# Fitting a nanobody to an EF-Tu-like domain

The surface this nanobody covers is built mostly from β-strands, where aromatic and aliphatic side chains lie among polar ones, with acidic loops alongside. It belongs to a translation elongation factor EFTu-like domain-containing protein from *Rubroshorea leprosula*.

Target sequence: MPLVEWPCLFEVLDAVEIAPRDLKGPSRMPIIDKFKDMGTVVMGKVESGTMCEGDSLLVMPNKAQVKVLAIYCDEDKAIRAGPGENLQVKLSGIEEEDVLSGFVLCSVGKCFKL

Starting nanobody: EVQLVESGGGLVQPGGSLRLSCVGSGRISSKYRMGWYRQAPGQEPEFLARIGIFGKTDYADSVKGRFTISRDLAKSTVYLQMDYLKPEDTAVYYCNARGWNGSDDAWGQGTQVTVSS

Structure prediction before any mutation:
Amino acid sequence: MPLVEWPCLFEVLDAVEIAPRDLKGPSRMPIIDKFKDMGTVVMGKVESGTMCEGDSLLVMPNKAQVKVLAIYCDEDKAIRAGPGENLQVKLSGIEEEDVLSGFVLCSVGKCFKL
Amino acid sequence: EVQLVESGGGLVQPGGSLRLSCVGSGRISSKYRMGWYRQAPGQEPEFLARIGIFGKTDYADSVKGRFTISRDLAKSTVYLQMDYLKPEDTAVYYCNARGWNGSDDAWGQGTQVTVSS
Repeated sequence: MPLVEWPCLFEVLDAVEIAPRDLKGPSRMPIIDKFKDMGTVVMGKVESGTMCEGDSLLVMPNKAQVKVLAIYCDEDKAIRAGPGENLQVKLSGIEEEDVLSGFVLCSVGKCFKL
Repeated sequence: EVQLVESGGGLVQPGGSLRLSCVGSGRISSKYRMGWYRQAPGQEPEFLARIGIFGKTDYADSVKGRFTISRDLAKSTVYLQMDYLKPEDTAVYYCNARGWNGSDDAWGQGTQVTVSS
């Protein structure tokens, strides 16, 4: 039927344009540096998933349970951030001295809302 | 709270080069975006260059290709390499630190650069 568009082609084109990152999967951000500023701030680039203010996450390999208090991208506070974003993330639940470069901030994909 | 000290200014002939240094107290590279500005007498301050916490650089069009910002993370030092200097580059040059969350804006005292025969 010529009036029935190819939904798979349209959806495939949209998928190629918008879905190559794992936006719905577990959040993962390797930590490249850290500092203290009234709490622990960690820095990194999000590899997968969406990180949101208020998330409960883990710092691996210590398995420390942490909460995201604030997210900054290029000095702008953000409610959420996704793959490819360079972030500073303020955490509660871990001391700065207990975080080393190469540790990973992880979740089980809790940020599904917009 | 961060203190910044500029150095490396002076008198240079047109076409010459200078390298400015800005030494910060404490560990500045993880907490601060660092930048360079200049001000000639009777002029508004002019942004020149910035280096972000993740190392991304940004330049004003007026100096792009002639000026280069860089940093030495171990020495808490930011540099401005200035090449092909012109008389219109004569100004007081200031180092700036802006906090990771948009706070803690700090300035050095400035260093004079004079480009003259």

Every structure and every effect on binding described here is computed, not measured. Residues are numbered sequentially along each chain, without an antibody numbering scheme.

At the start, the binder's first variable loop, CDR1, meets target D33 through R27 and S30, and target F35 through K31. Binder R33 forms salt bridges with target D74 and E75. In CDR2, I53 and F54 cover the area around target M43. In CDR3, R98 pairs with target E75, while W100 and N101 lie against target Y72. This design is the first current lead, the reference from which a mutant is made and against which it is judged.

## W100Y + N101F

This mutant ranks better than the start, and the pose shifts. W100 touches target F35, D37, V41, Y72 and Q88; the smaller Y100 keeps Y72 and Q88, hydrogen-bonds to E75 and makes a backbone hydrogen bond with Y72. Whereas N101 meets only Y72, F101 also reaches target V41, A70, Q88 and K90, with a backbone hydrogen bond to D37.

Covering more strand surface with a ring plausibly helps, though neither substitution is tested alone. Both pass into the current lead.

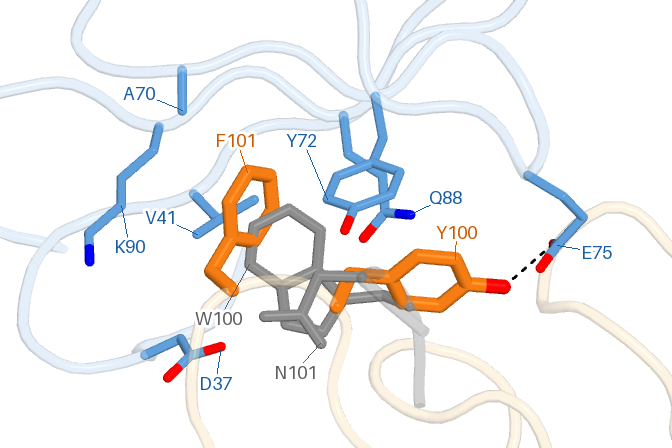
W100Y + N101F near target V41, Y72, E75 and Q88, with old side chains gray, new ones orange and target residues blue. These views use one predicted model apiece and draw its polar contacts as dashes; the description keeps to bonds found in a majority of the models.

## I53K + F101I

The pair ranks far worse and cannot be placed reliably on the target. In the current lead, binder I53 rests against target M43 and Q88. Lysine would bring a charge to that partly nonpolar spot, while isoleucine at 101 gives up the broad aromatic face. Either could be responsible.

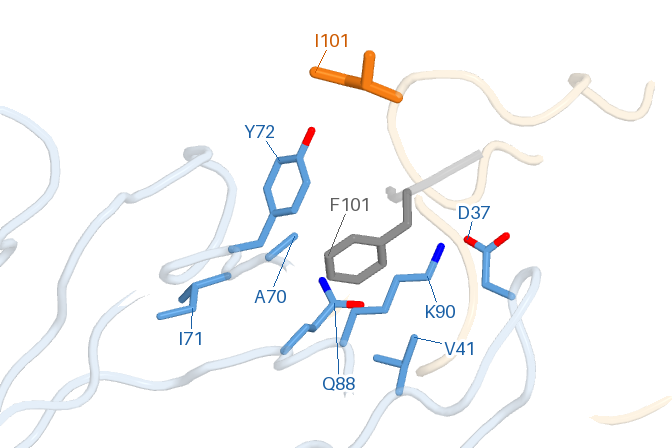
F101I laid onto the earlier design's pose, among target V41, A70, Y72 and K90.

## F54W + F101Y

Enlarging these two rings is predicted to destabilize the complex severely. Binder F54 lies against target M43, N86 and L87, where tryptophan may not fit, and a hydroxyl at 101 could be costly to bury. With no trustworthy model of the mutant complex, both ideas remain inferences.

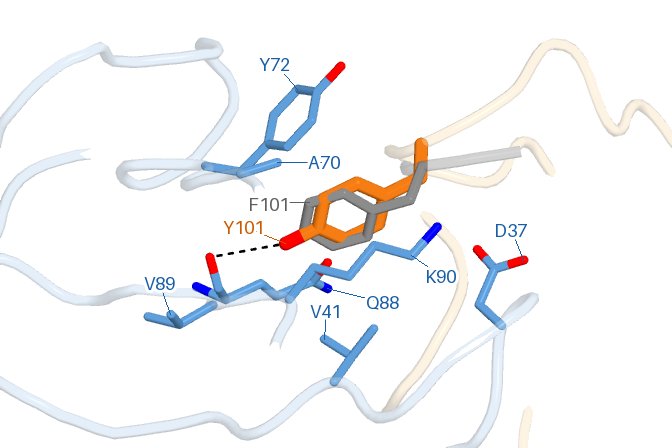
F101Y beside target V41, A70, Y72, Q88 and K90.

## R27Y + G52T

This mutant ranks far worse, and its position on the target is uncertain. Tyrosine cannot reproduce the salt bridge from binder R27 to target D33. Threonine adds a branched side chain where binder G52 only grazes target E75, possibly crowding that loop.

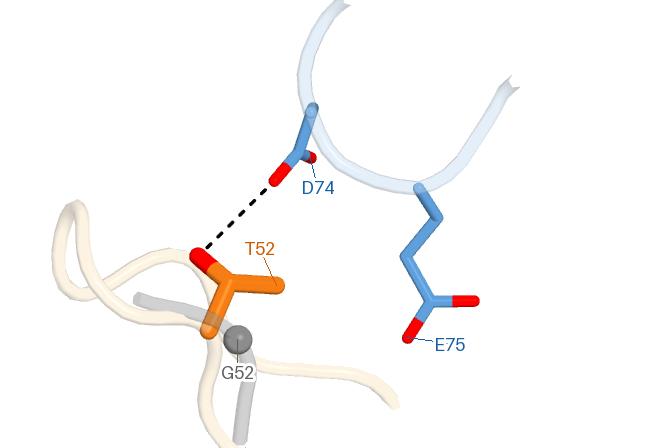
G52T next to target D74 and E75.

## G52E + Y100A

A large destabilization is predicted, with no dependable binding geometry. Alanine removes the ring that binder Y100 sets against target Y72 and Q88, along with its hydroxyl. Glutamate at 52 would meanwhile put negative charge near target D74 and E75, where repulsion is likely.

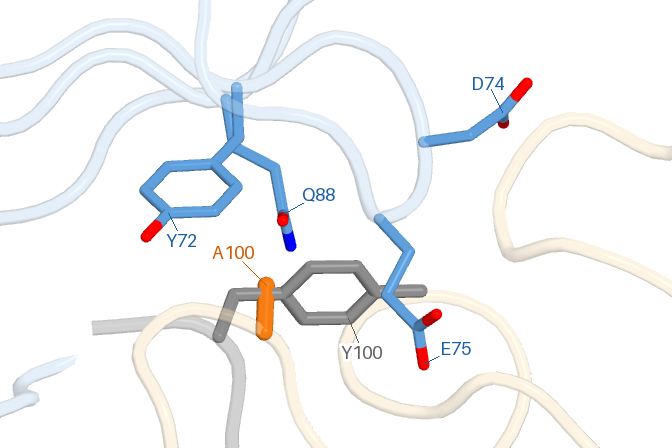
Y100A with target Y72, D74, E75 and Q88.

## G52S + I53Y

Together these CDR2 substitutions rank far worse. No convincing pose emerges, so there are no new contacts to inspect. Both add bulk, serine near target E75 and tyrosine where isoleucine meets target M43 and Q88, and the loop may be unable to accommodate it.

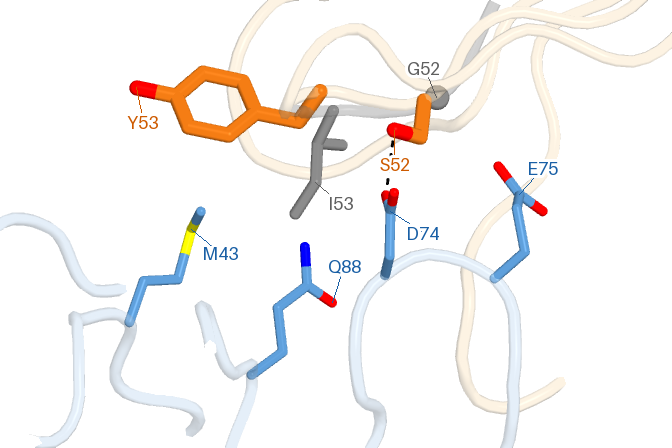
G52S + I53Y near target M43, D74, E75 and Q88.

## G99S

This single substitution is predicted to stabilize the complex. Binder G99 has no persistent target contact, and serine only brushes target D37, so contacts explain little. Serine allows fewer backbone conformations than glycine and may steady CDR3 just before Y100 and F101. The current lead now includes S99.

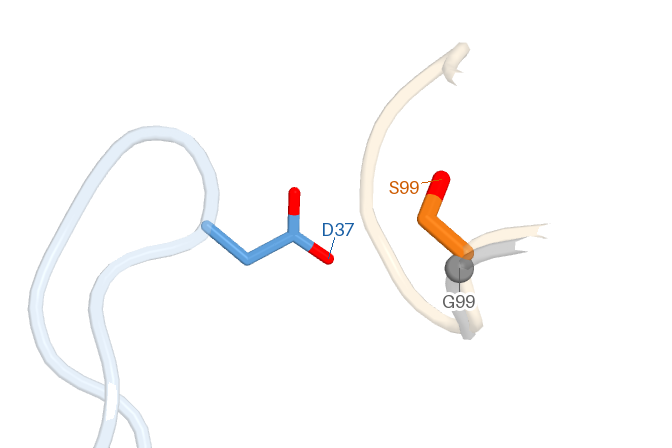
G99S beside target D37.

## K31R + G52S

The mutant ranks far worse. Binder K31 lies against target F35 and hydrogen-bonds to the K36 backbone. Arginine keeps F35 but bonds instead to target D33, K34 and Q88, while S52 hydrogen-bonds to target D74. Elsewhere, binder I53, F54 and K56 lose their packing against target M43, L87 and E75, respectively. The new polar bonds may come at the expense of CDR2's fit.

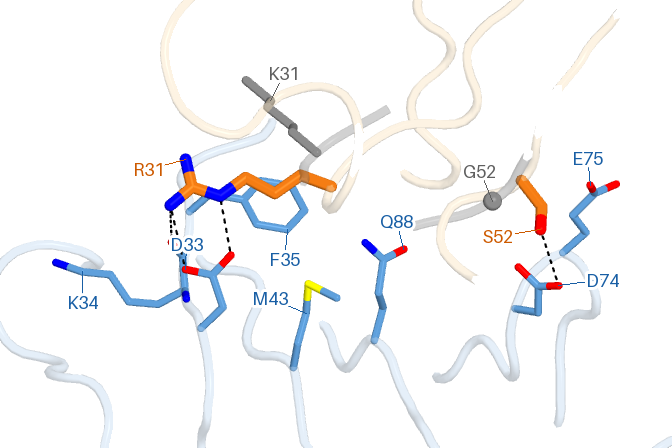
K31R + G52S with target D33, K34, F35, D74 and E75.

## I53V + K56R

These substitutions rank better and are carried forward. Valine, though smaller, preserves isoleucine's contacts with target M43 and Q88. Arginine at 56 stays against target E75, as lysine does, and adds a salt bridge to D76. Binder F54 gains target Q88, while F101 loses its backbone hydrogen bond to D37. Better pairing with the acidic loop is an attractive explanation, but valine's share cannot be separated out.

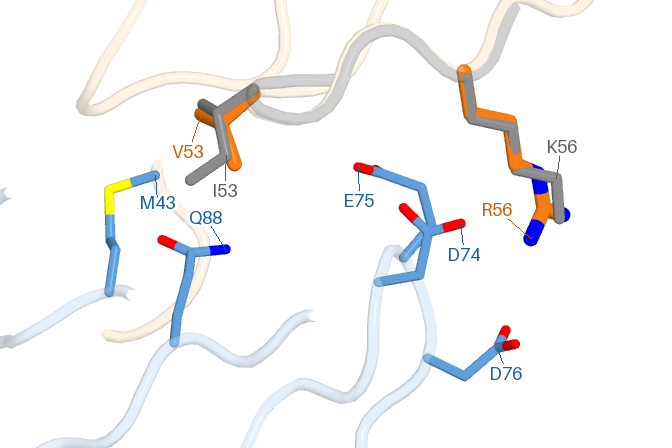
I53V + K56R with target M43, E75, D76 and Q88.

## K31R + T57I

This combination is predicted to destabilize the complex. Binder position 57 makes no lasting target contact with either side chain. R31 again trades the target K36 backbone for D33, K34 and Q88. Around target E75, binder R33 and R50 gain contacts, but R56's packing and Y100's hydrogen bond disappear, apparently a poor exchange.

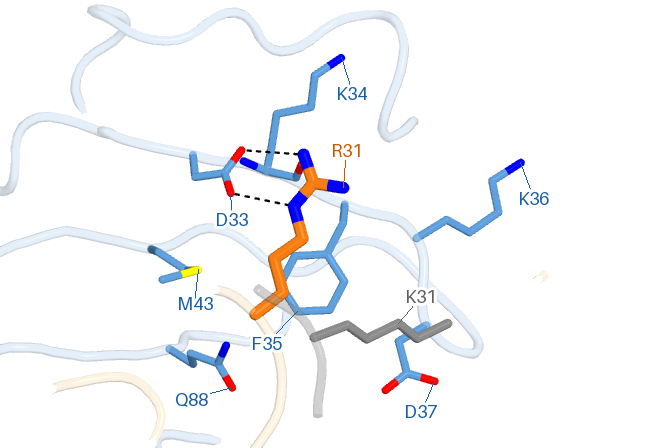
K31R among target D33, K34, F35, K36 and Q88.

## K31Y

The ranking is essentially unchanged. Tyrosine keeps target F35, gives up lysine's contacts with K36 and D37, and instead touches M43 and hydrogen-bonds to D33. Binder S99 and S103 gain hydrogen bonds to target D37 as G102 loses its own. Gains and losses seem to balance, suggesting that position 31 need not be charged. The current lead keeps K31.

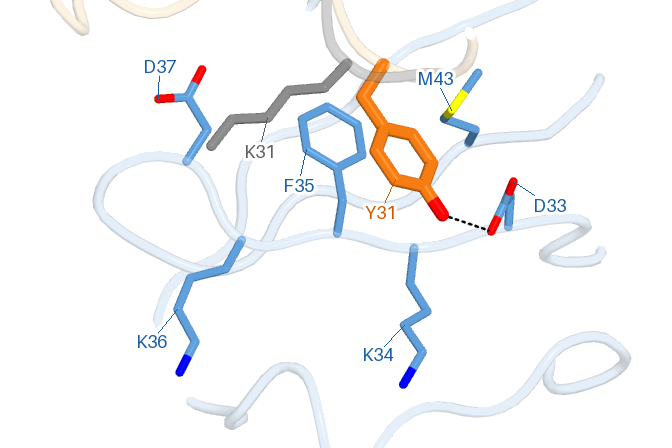
K31Y near target D33, F35, D37 and M43.

## G52S + D58N

The mutant ranks worse. Unlike glycine, S52 hydrogen-bonds to target D74 and sits firmly against E75, and binder F54 also reaches D74. Position 58 has no regular target partner before or after. The added contacts do not account for the decline.

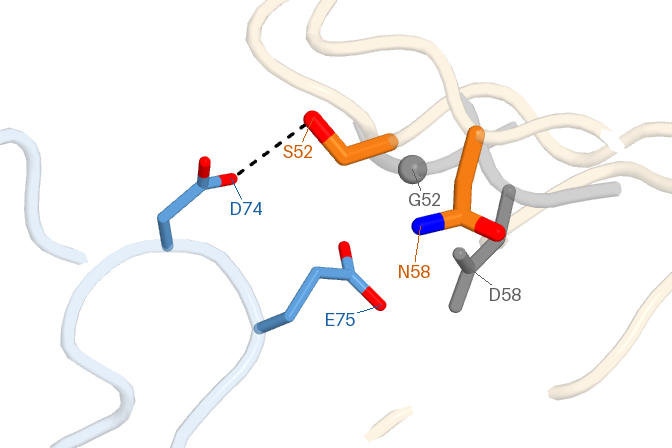
G52S + D58N with target D74 and E75.

## S29A + K31R

The prediction here is a less stable complex. Neither serine nor alanine at binder position 29 engages the target consistently. R31 forms its salt bridge with target D33, and once more R56's packing and Y100's hydrogen bond at target E75 are lost. Seeing this with a different companion substitution suggests that arginine drives the rearrangement.

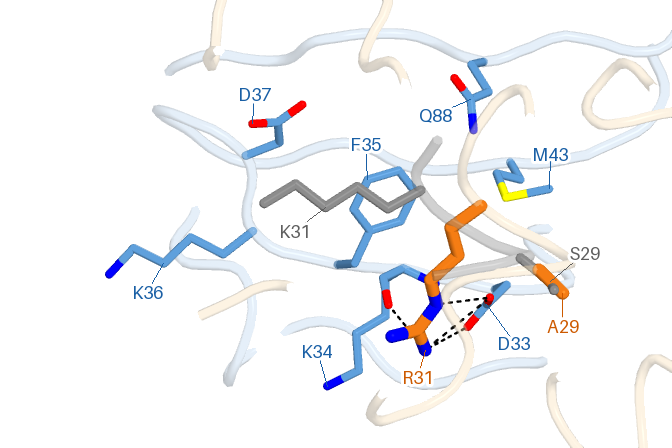
S29A + K31R with target D33, K34, F35 and K36.

## G52S

On its own, G52S ranks worse. The hydrogen bond to target D74 and the closer contact with E75 return, so serine suffices to lower the ranking despite adding interactions. Perhaps glycine permits a backbone shape that serine strains, or stripping water from the acidic loop costs more than the new bond repays.

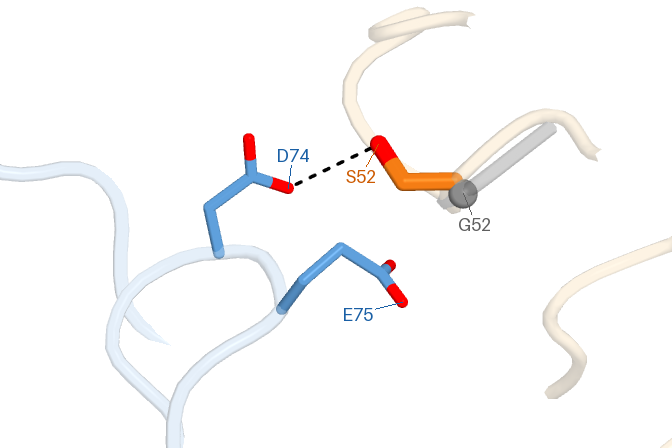
G52S beside target D74 and E75.

## K31R + D104R

This more positively charged mutant ranks worse. Binder position 104 holds no stable target contact with either charge. R31 again leaves the target K36 backbone for D33 and K34, with the familiar losses at E75, and binder F54 loses target Q88. Simply adding positive charge does not appear to suit this surface, acidic though it is.

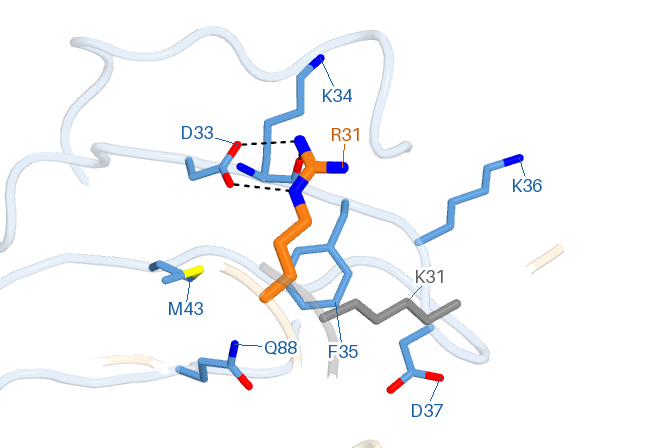
K31R alongside target D33, F35, K36 and D37.

## K31R + G52S with V53 and R56 present

Repeated on the current lead, this pair is again predicted to destabilize the complex, by a smaller margin than before. R31 bonds to target D33 and S52 to D74, but binder F54 loses target Q88, and R56's packing and Y100's hydrogen bond at E75 vanish. As earlier, new bonds seem to displace useful ones.

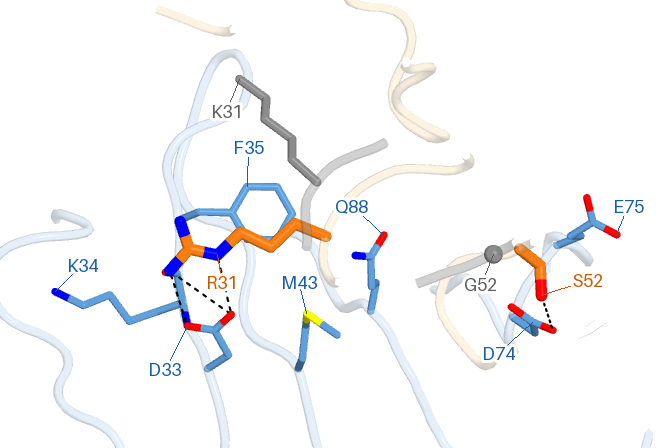
K31R + G52S near target D33, F35, D74, E75 and Q88.

## S30L + Y100D

This mutant ranks far worse and yields no credible pose. Binder S30 only skims target D33, F35 and M43, and leucine may be too large there. Aspartate at 100 removes the ring lying against target Y72 and would put a negative charge beside E75, tyrosine's hydrogen-bond partner.

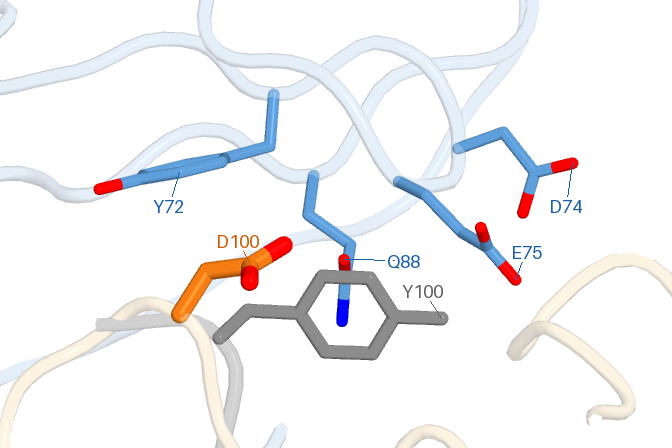
Y100D with target Y72, D74, E75 and Q88.

## The resulting design

The best design carries I53V + K56R + G99S + W100Y + N101F. It ranks far better than the start, although confidence in its predicted interface is only moderate.

Final nanobody: EVQLVESGGGLVQPGGSLRLSCVGSGRISSKYRMGWYRQAPGQEPEFLARIGVFGRTDYADSVKGRFTISRDLAKSTVYLQMDYLKPEDTAVYYCNARSYFGSDDAWGQGTQVTVSS

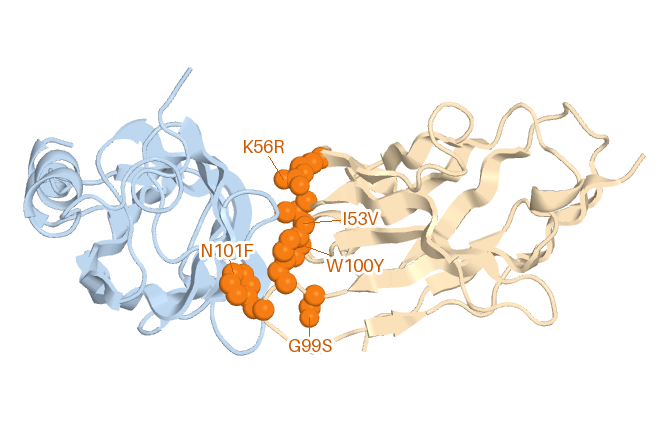
The whole final complex, with the target pale blue, the binder pale orange and side chains that differ from the start as orange spheres.

## What this target wants from a binder

On the strands, the predictions favor aromatic and nonpolar side chains. Binder Y100 lies against target Y72 and Q88 while hydrogen-bonding to E75, and F101 covers the patch around V41, A70 and K90. Compact V53 and aromatic F54 cover target M43 and Q88. Serine is preferred to glycine at binder position 99, perhaps for loop shape.

At the acidic edges, they favor positive charges with specific partners: binder R27 with target D33, R33 with E75, and R56 with D76. Lysine and tyrosine serve about equally at binder position 31, against target F35.

They argue against replacing binder G52, where even serine alone ranks worse. Every mutant containing R31 also ranks worse, and every one that replaces Y100 or F101 ranks far worse, though these substitutions always come with another. An extra hydrogen bond or salt bridge is therefore no guarantee of better predicted binding, and is best judged by what happens to the rest of the interface.